# Reshaping a minibinder against an Lrp/AsnC regulator

The starting design was an 85-residue minibinder against an Lrp/AsnC family transcriptional regulator from Microbacterium. All structures and outcomes here are a model's predictions, not experimental measurements.

Target: MVSSSKNPQAVSLDAFDRAILAALVEDGRMTNAALAARVGLAESTCAYRVRALRDSGVISSINARVDLAAVGRPIQAVVQVHLSSHSRVHIDELFDRLVEIPGALSVVHVAGDNDFHLHLAVASPERLRDLILEHITSHPAVTKTETQLVFEVRRGAGALGPL

Starting design: EAVFFILVDGDDFDEELVEEIYDVFIEFGLELMANKDEGERFSLRLSQTPDRVEIEITYSSDVNKDLKAAIEEYQRKFREILESH

Backbone model:
């Protein structure tokens, strides 16, 4: 008898794998026993699946999320960075510099009129000014920046919902 | 909708002026955020090239009284900075 599941792939995710991922996204320190109970697996089977998800890279990391104001960085901004058309050979160098900026929460390399979008968190208005002027606009490949302060950030629904 | 635009370029452009413009821009943005009512819209952006800084402010003409006062105060501050240089 063959019923519902056909052609599983080494990298394909079944319903148990997706339930494991969803639970760990909510609580990355959930014990294997609690996780197994939640998703309806034996503990040994759950541990095997979690290891497989880690070994395959589907689980890329497990991290803490911090409150930015509590760690002294209540001011957030986004900065859009434009490069000259001749600066493409410098893209990896600039990308590396931007990700190392103290307070850089993310750096996205985009297609279109902007080359990078930065999300920054800083302690004070003076630190934001200094960061932008010293680390971004001073770079010779940068032809234009656009800065906006951030009102609010909300976490999206994430990647594990319906397609 | 009201649009306000501040531009610094050419012979007036120097490093001290740019720093002062950034300081006021950030203060302004924080003040606007503090005075905004739910549902009100404004856009505030600073753009910089090697020889130019511009600030664009877009807002609804029906924003609350405190927000409108903040916008007018900071328009004056920007004009004063430009006139002193």

The binder's first helix lay across the target's helical residues P125, L128, R129, I132 and L133, and reached its strand residues I75, T147 and L149. The binder's second strand paired with the target through backbone hydrogen bonds, L46 to T147 and Q48 to T145. Binder residues M33, K36 and F42 gathered around the target's F151. Below, every swap is in the binder, and residues numbered above 85 are the target's.

## 1. F25H+R45V+A69R

F25 had rested on T147 and R45 on E146 and Q148, while A69 had no steady contact. The predicted effect was negative. H25 only grazed T147 and L149, V45 kept just Q148, and binder L30 lost L149. Thinner nonpolar packing may have been the cost.

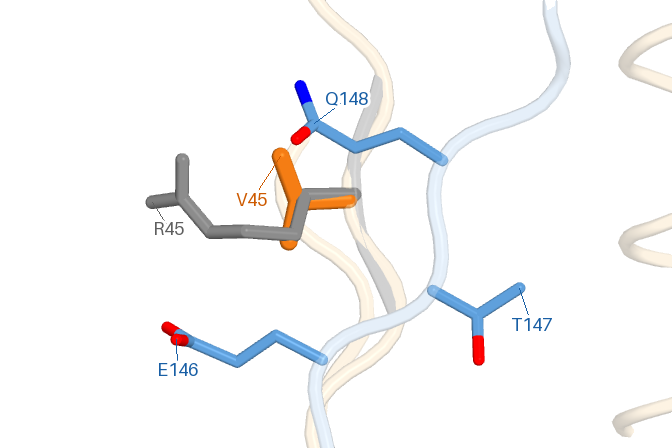
R45V beside target E146, T147 and Q148, with the old side chain gray, the new one orange and target residues blue. Only one of the repeated predictions is pictured each time, with dashes for its possible hydrogen bonds; some don't hold up in repeat predictions, and the text doesn't count them.

## 2. E19D+F25Y+M33S+S47F

E19 had touched R129, F25 T147, and M33 both L149 and F151; S47 had skimmed K144 through E146. The calculation strongly disfavored this mutant. Y25 hydrogen-bonded to the T147 backbone and F47 packed against K144 and E146, but the shorter D19 and S33 retreated from R129 and L149, respectively, which may have outweighed those gains.

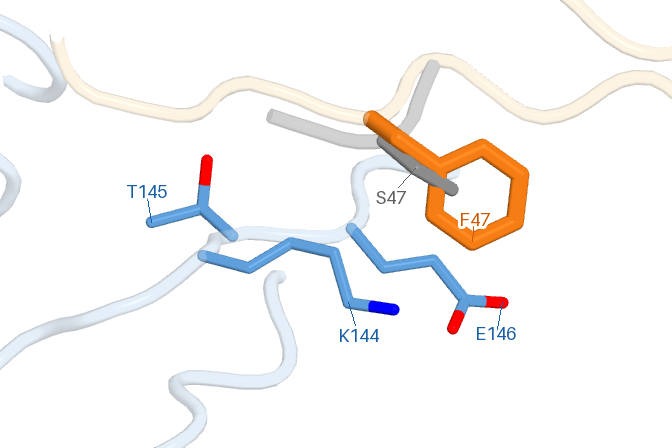
S47F beside target K144, T145 and E146.

## 3. F25Y+G29Q+L30Q+Q48N

F25 had contacted T147, G29 had brushed L149, and L30 had covered the target's I75 and L149. Q48 had leaned on T137. The mutant was far less likely to bind, by the model, which could not place it reliably. Polar amides probably suited the greasy L149 patch poorly.

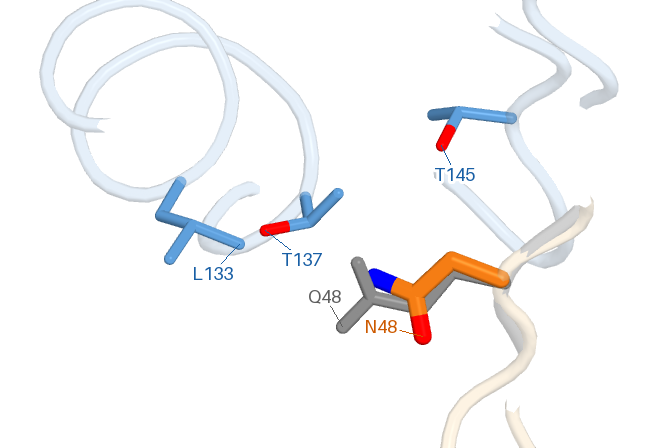
Q48N near target L133, T137 and T145.

## 4. Y22D+F25M+M33A+S43D

Y22 had spanned R129, I132 and L133, F25 had met T147, M33 had covered L149 and F151, and S43 had grazed Q148. These swaps were predicted to be very harmful. No dependable binding geometry emerged, perhaps because much of the helix's nonpolar surface had been removed.

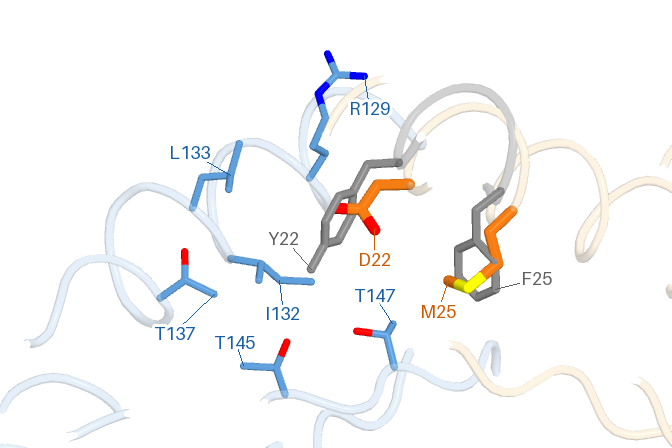
Y22D and F25M near target R129, I132, L133, T137, T145 and T147.

## 5. V18A+F25M+L30F+R45H

V18 had skimmed L133. F25 had sat on T147, L30 on the target's I75 and L149, and R45 on E146 and Q148. The set was computed to be highly unfavorable. Its placement was too uncertain to yield contacts, so the cause remained open.

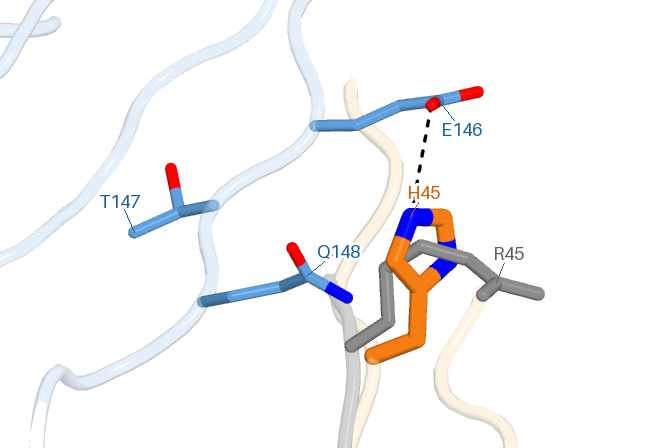
R45H beside target E146, T147 and Q148.

## 6. F25D+I26W+L44Q

F25 had touched T147, I26 had nestled among P125, L128 and R129, and L44 had brushed T147 and Q148. The predicted effect was strongly negative. W26 spread to I132, T147 and L149, but D25 made no steady contact. Polar groups at 25 and 44 may have undermined the helix's packing against its own sheet, despite the tryptophan's wider reach.

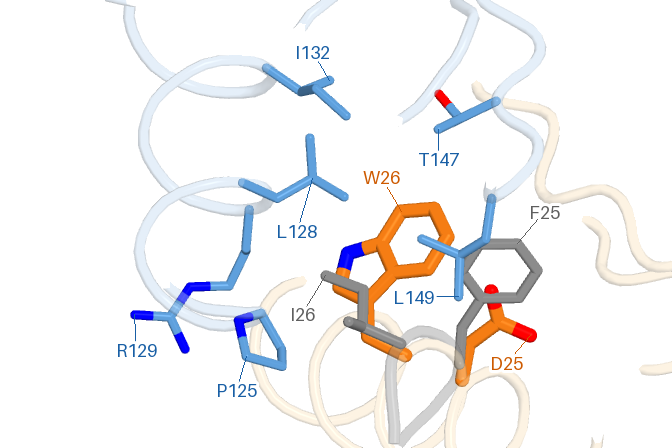
I26W and F25D near target P125, L128, R129, I132, T147 and L149.

## 7. E19D+D23Y+F25T+P50Q

E19 and D23 had flanked R129, with D23 forming a salt bridge. F25 had met T147, and P50 had grazed T143. The calculation heavily disfavored the combination. D19 took over the salt bridge and Y23 turned toward P125 and E126, while T25 and Q50 held no steady contacts. Binder Y22 lost I132 and L133, and I26 lost R129, suggesting that the helix had shifted.

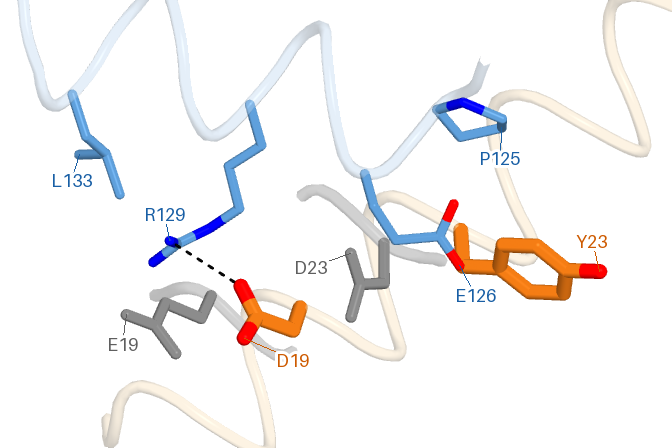
D23Y and E19D near target P125, E126, R129 and L133.

## 8. I26P+L44I+R45K

I26 had occupied the P125, L128 and R129 patch, L44 had skimmed the target strand, and R45 had lain along E146 and Q148. By the model, binding became much less likely. K45 gained a salt bridge to E146, but P26 lost R129, and binder L30 and M33 both left L149. Proline lacks the backbone NH that a helix needs and probably distorted this one.

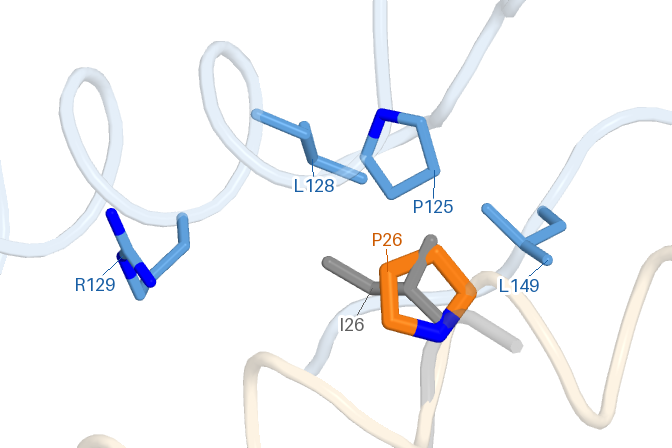
I26P near target P125, L128, R129 and L149.

## 9. D23Q+I26Y+L30R+Q48T

D23 had paired with R129, I26 had packed beside it, L30 had covered the target's I75 and L149, and Q48 had touched T137. The swaps were predicted to be harmful. Q23 gave up the salt bridge, Y26 moved toward the patch that R30 vacated, and binder Y22 lost L133. T48 added I132 packing and another hydrogen bond to T145, apparently too little to offset the rearranged helix contacts.

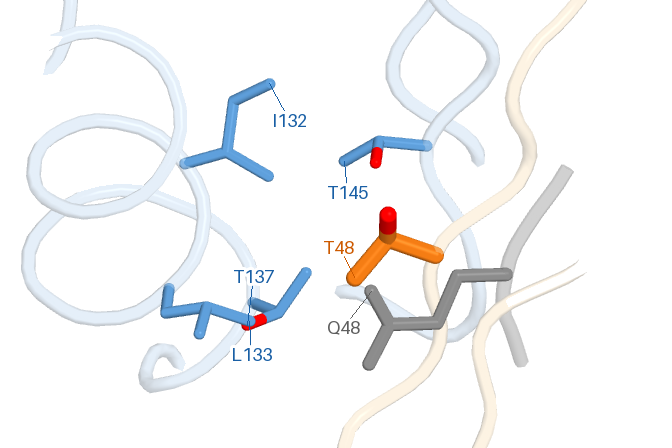
Q48T near target I132, L133, T137 and T145.

## 10. G29A+L30V+S43N+Q48M

G29 had brushed L149, L30 had packed on it and the target's I75, S43 had grazed Q148, and Q48 had met T137. The result was computed to be very unfavorable. A29 packed against L149 and N43 hydrogen-bonded to Q148, but V30 scarcely reached L149 and M48 lost T137. Valine was probably too short to stand in for leucine.

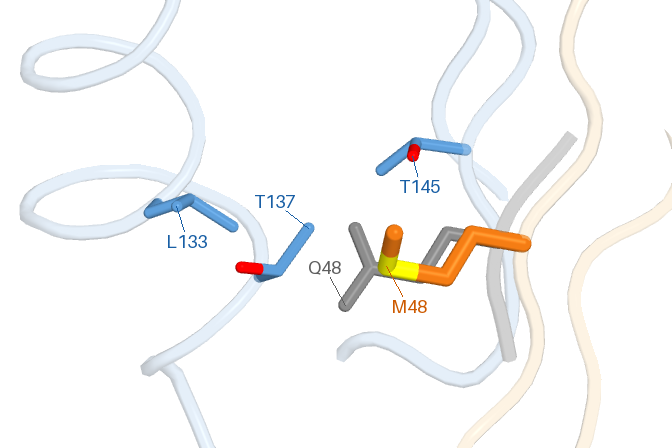
Q48M near target L133, T137 and T145.

## 11. L44M+R45V+Q48H

All these swaps lay on the pairing strand, where L44 had skimmed T147 and Q148, R45 had touched E146 and Q148, and Q48 had rested on T137. The calculation favored the mutant, and it became the running best. The new residues kept the same partners and binder F25 loosened from T147, so the contacts did not explain the gain. Valine's preference for strands may have helped, although R45V had also been in the disfavored mutant 1.

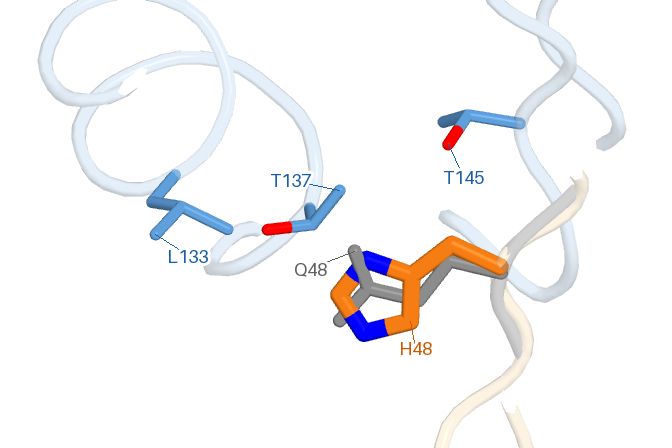
Q48H near target L133, T137 and T145.

## 12. E19D+D23G+I26M+M44A

In the running best, E19, D23 and I26 had surrounded R129, and M44 had brushed the target strand. The predicted effect was sharply negative. M26 kept isoleucine's partners, but D19 and G23 hardly reached R129, and binder L30 and M33 lost L149. Glycine removed the salt bridge and may also have loosened the helix.

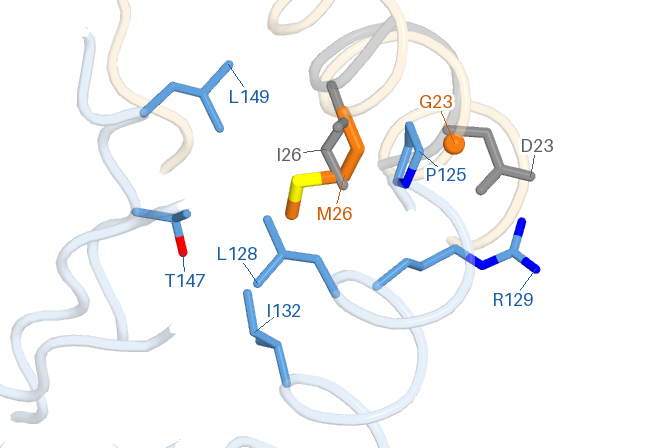
I26M and D23G near target P125, L128, R129, I132, T147 and L149.

## 13. V18L+Y22R+V45I+S47T

V18 had grazed L133 and Y22 had covered R129, I132 and L133; V45 and S47 had faced the target strand around E146. This mutant was much less likely to bind, by the model, and had no trustworthy docked position. As in mutant 4, a charge had replaced the ring at 22, plausibly a poor match for I132 and L133.

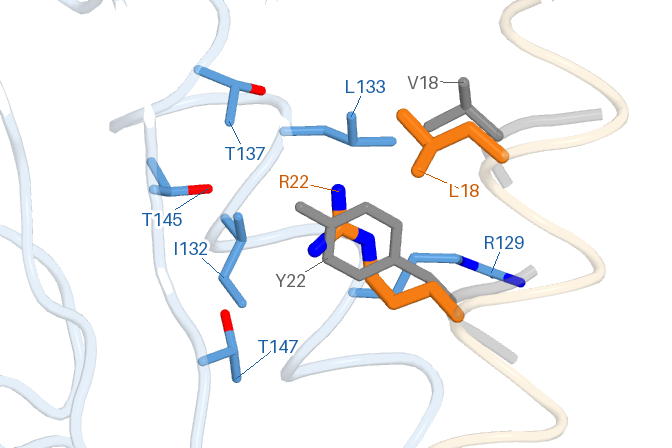
Y22R and V18L near target R129, I132, L133, T137, T145 and T147.

## 14. D23E+I26L+M33R+H48F

D23 had bridged to R129, I26 had met P125, L128 and R129, M33 had covered L149 and F151, and H48 had touched T137. The swaps were predicted to be severely harmful. The model settled on no clear arrangement, leaving no contacts to explain the result, even though D23E and I26L were chemically mild.

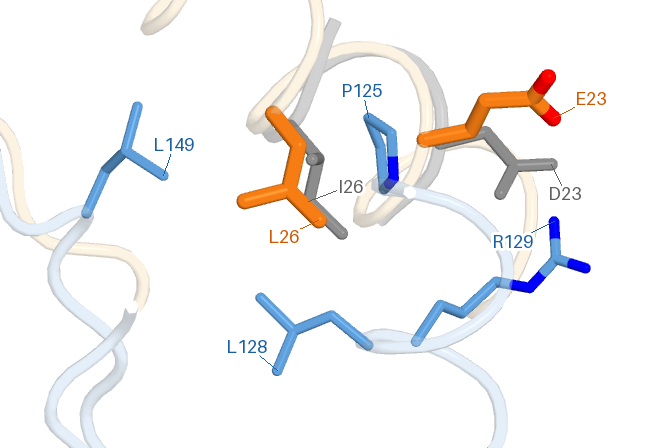
I26L and D23E near target P125, L128, R129 and L149.

## 15. F25H+G29A+M33K

F25 had lightly touched T147, G29 had brushed L149, and M33 had packed against L149 and F151. The calculation disfavored this mutant. H25 made only glancing contacts, and K33 left L149 but hydrogen-bonded to the F151 backbone. A29 packed on L149 while binder L30 lost it. That loss had also accompanied F25H in mutant 1, hinting that phenylalanine helped position the helix.

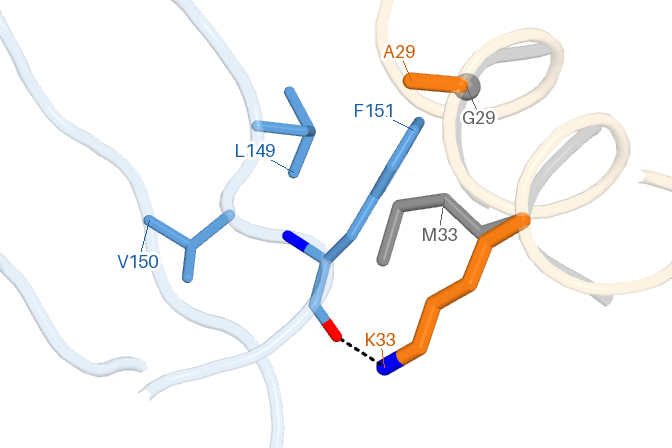
M33K and G29A near target L149, V150 and F151.

## 16. I21L+E27H+M33K+S47T

I21 and E27 had lacked steady target contacts, M33 had lain on L149 and F151, and S47 had skimmed K144 through E146. The predicted effect was positive, and this became the running best. H27 reached P125, T47 packed against K144 and E146, and K33 both packed on F151 and bonded to its backbone. Binder F25 regained T147 and I26 added L149. The wider footprint probably helped, but no single swap could be credited; M33K and S47T had each appeared in disfavored mutants.

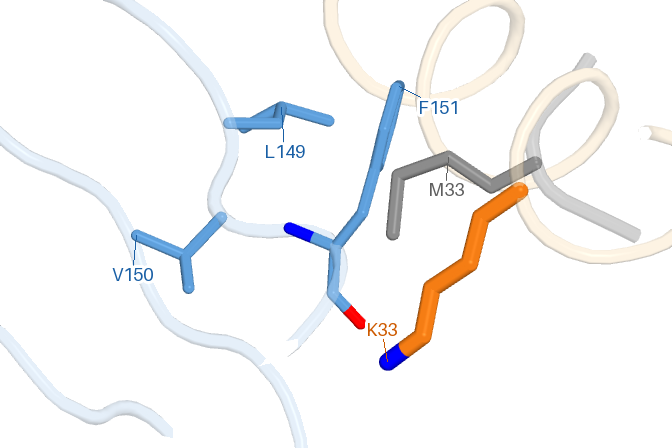
M33K near target L149, V150 and F151.

## 17. V18D+K36M+V45Y+L46T

V18 had brushed L133, K36 had touched F151, V45 had met E146 and Q148, and L46 had paired with the T147 backbone. The mutant was computed to be strongly unfavorable. M36 and T46 preserved their contacts, but Y45 lost E146. Binder D18 and E19 formed salt bridges to R129, while D23 lost its packing there and Y22 left I132 and L133. As in mutant 7, new charge pairing seemed a poor trade for nonpolar packing.

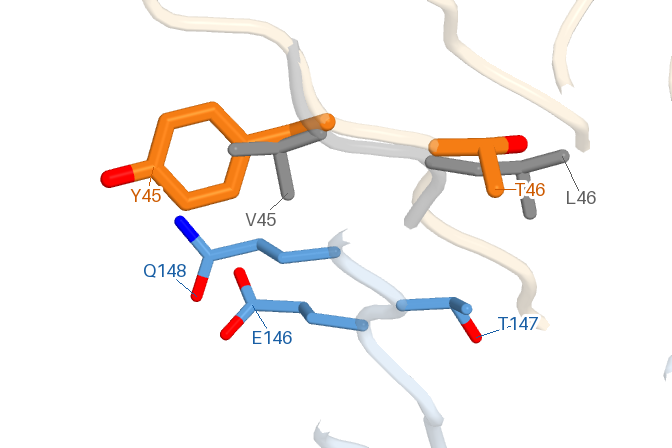
L46T and V45Y beside target E146, T147 and Q148.

## 18. D23T+L32R+K33R+E38K

D23 had formed the R129 salt bridge and K33 had held F151; L32 and E38 had no steady contacts. The swaps were predicted to be harmless, with no clear gain, so the running best stayed. T23 hydrogen-bonded to R129, R32 and R33 packed on F151, and R33 bonded to the backbone of the target's P74. These contacts may have compensated for the missing salt bridge.

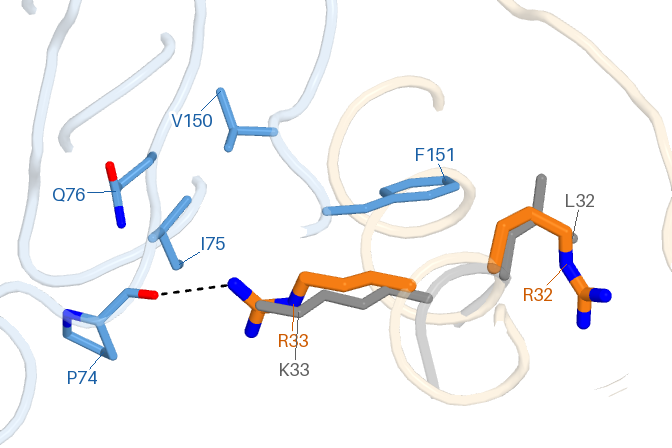
K33R and L32R near target P74, I75, Q76, V150 and F151.

## What this target wants

The best design was mutant 16, which carried I21L+E27H+M33K+L44M+R45V+S47T+Q48H. It was favored over the start, and its modelled interface was confident.

Final design: EAVFFILVDGDDFDEELVEELYDVFIHFGLELKANKDEGERFSMVLTHTPDRVEIEITYSSDVNKDLKAAIEEYQRKFREILESH

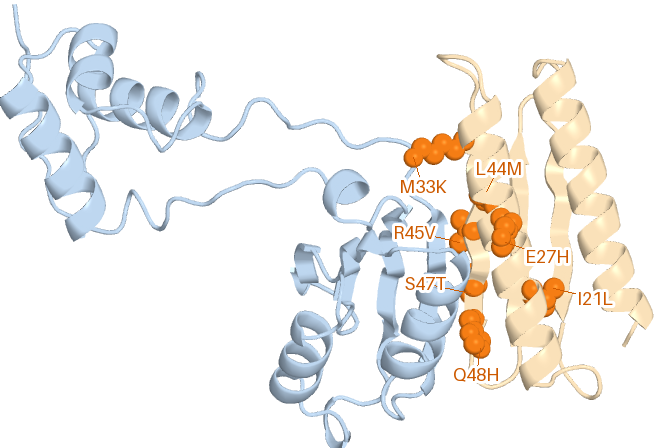
The final complex, with the target pale blue, the binder pale orange and side chains that differ from the start as orange spheres.

The predictions favored keeping the binder helix's packing residues: aromatic Y22 over I132 and L133, F25 beside T147, branched I26 among P125, L128 and R129, and L30 on the target's I75 and L149. Every mutant altering one of them fared worse, though always with other swaps present.

At the edges, the predictions favored polar partners. Binder position 23 could meet R129 with aspartate or, in one combination, threonine. H27 suited P125, and lysine or arginine at 33 could pack on F151 while bonding to the target backbone. On the binder strand, the favored arrangement kept backbone pairing at 46 and 48, with M44, β-branched V45 and T47, and H48 against T137.

The calculations argued against proline or glycine replacing the helix's contact residues, charges at 22, 25 or 30, and extra salt bridges gained at the expense of packing on I132, L133 or L149.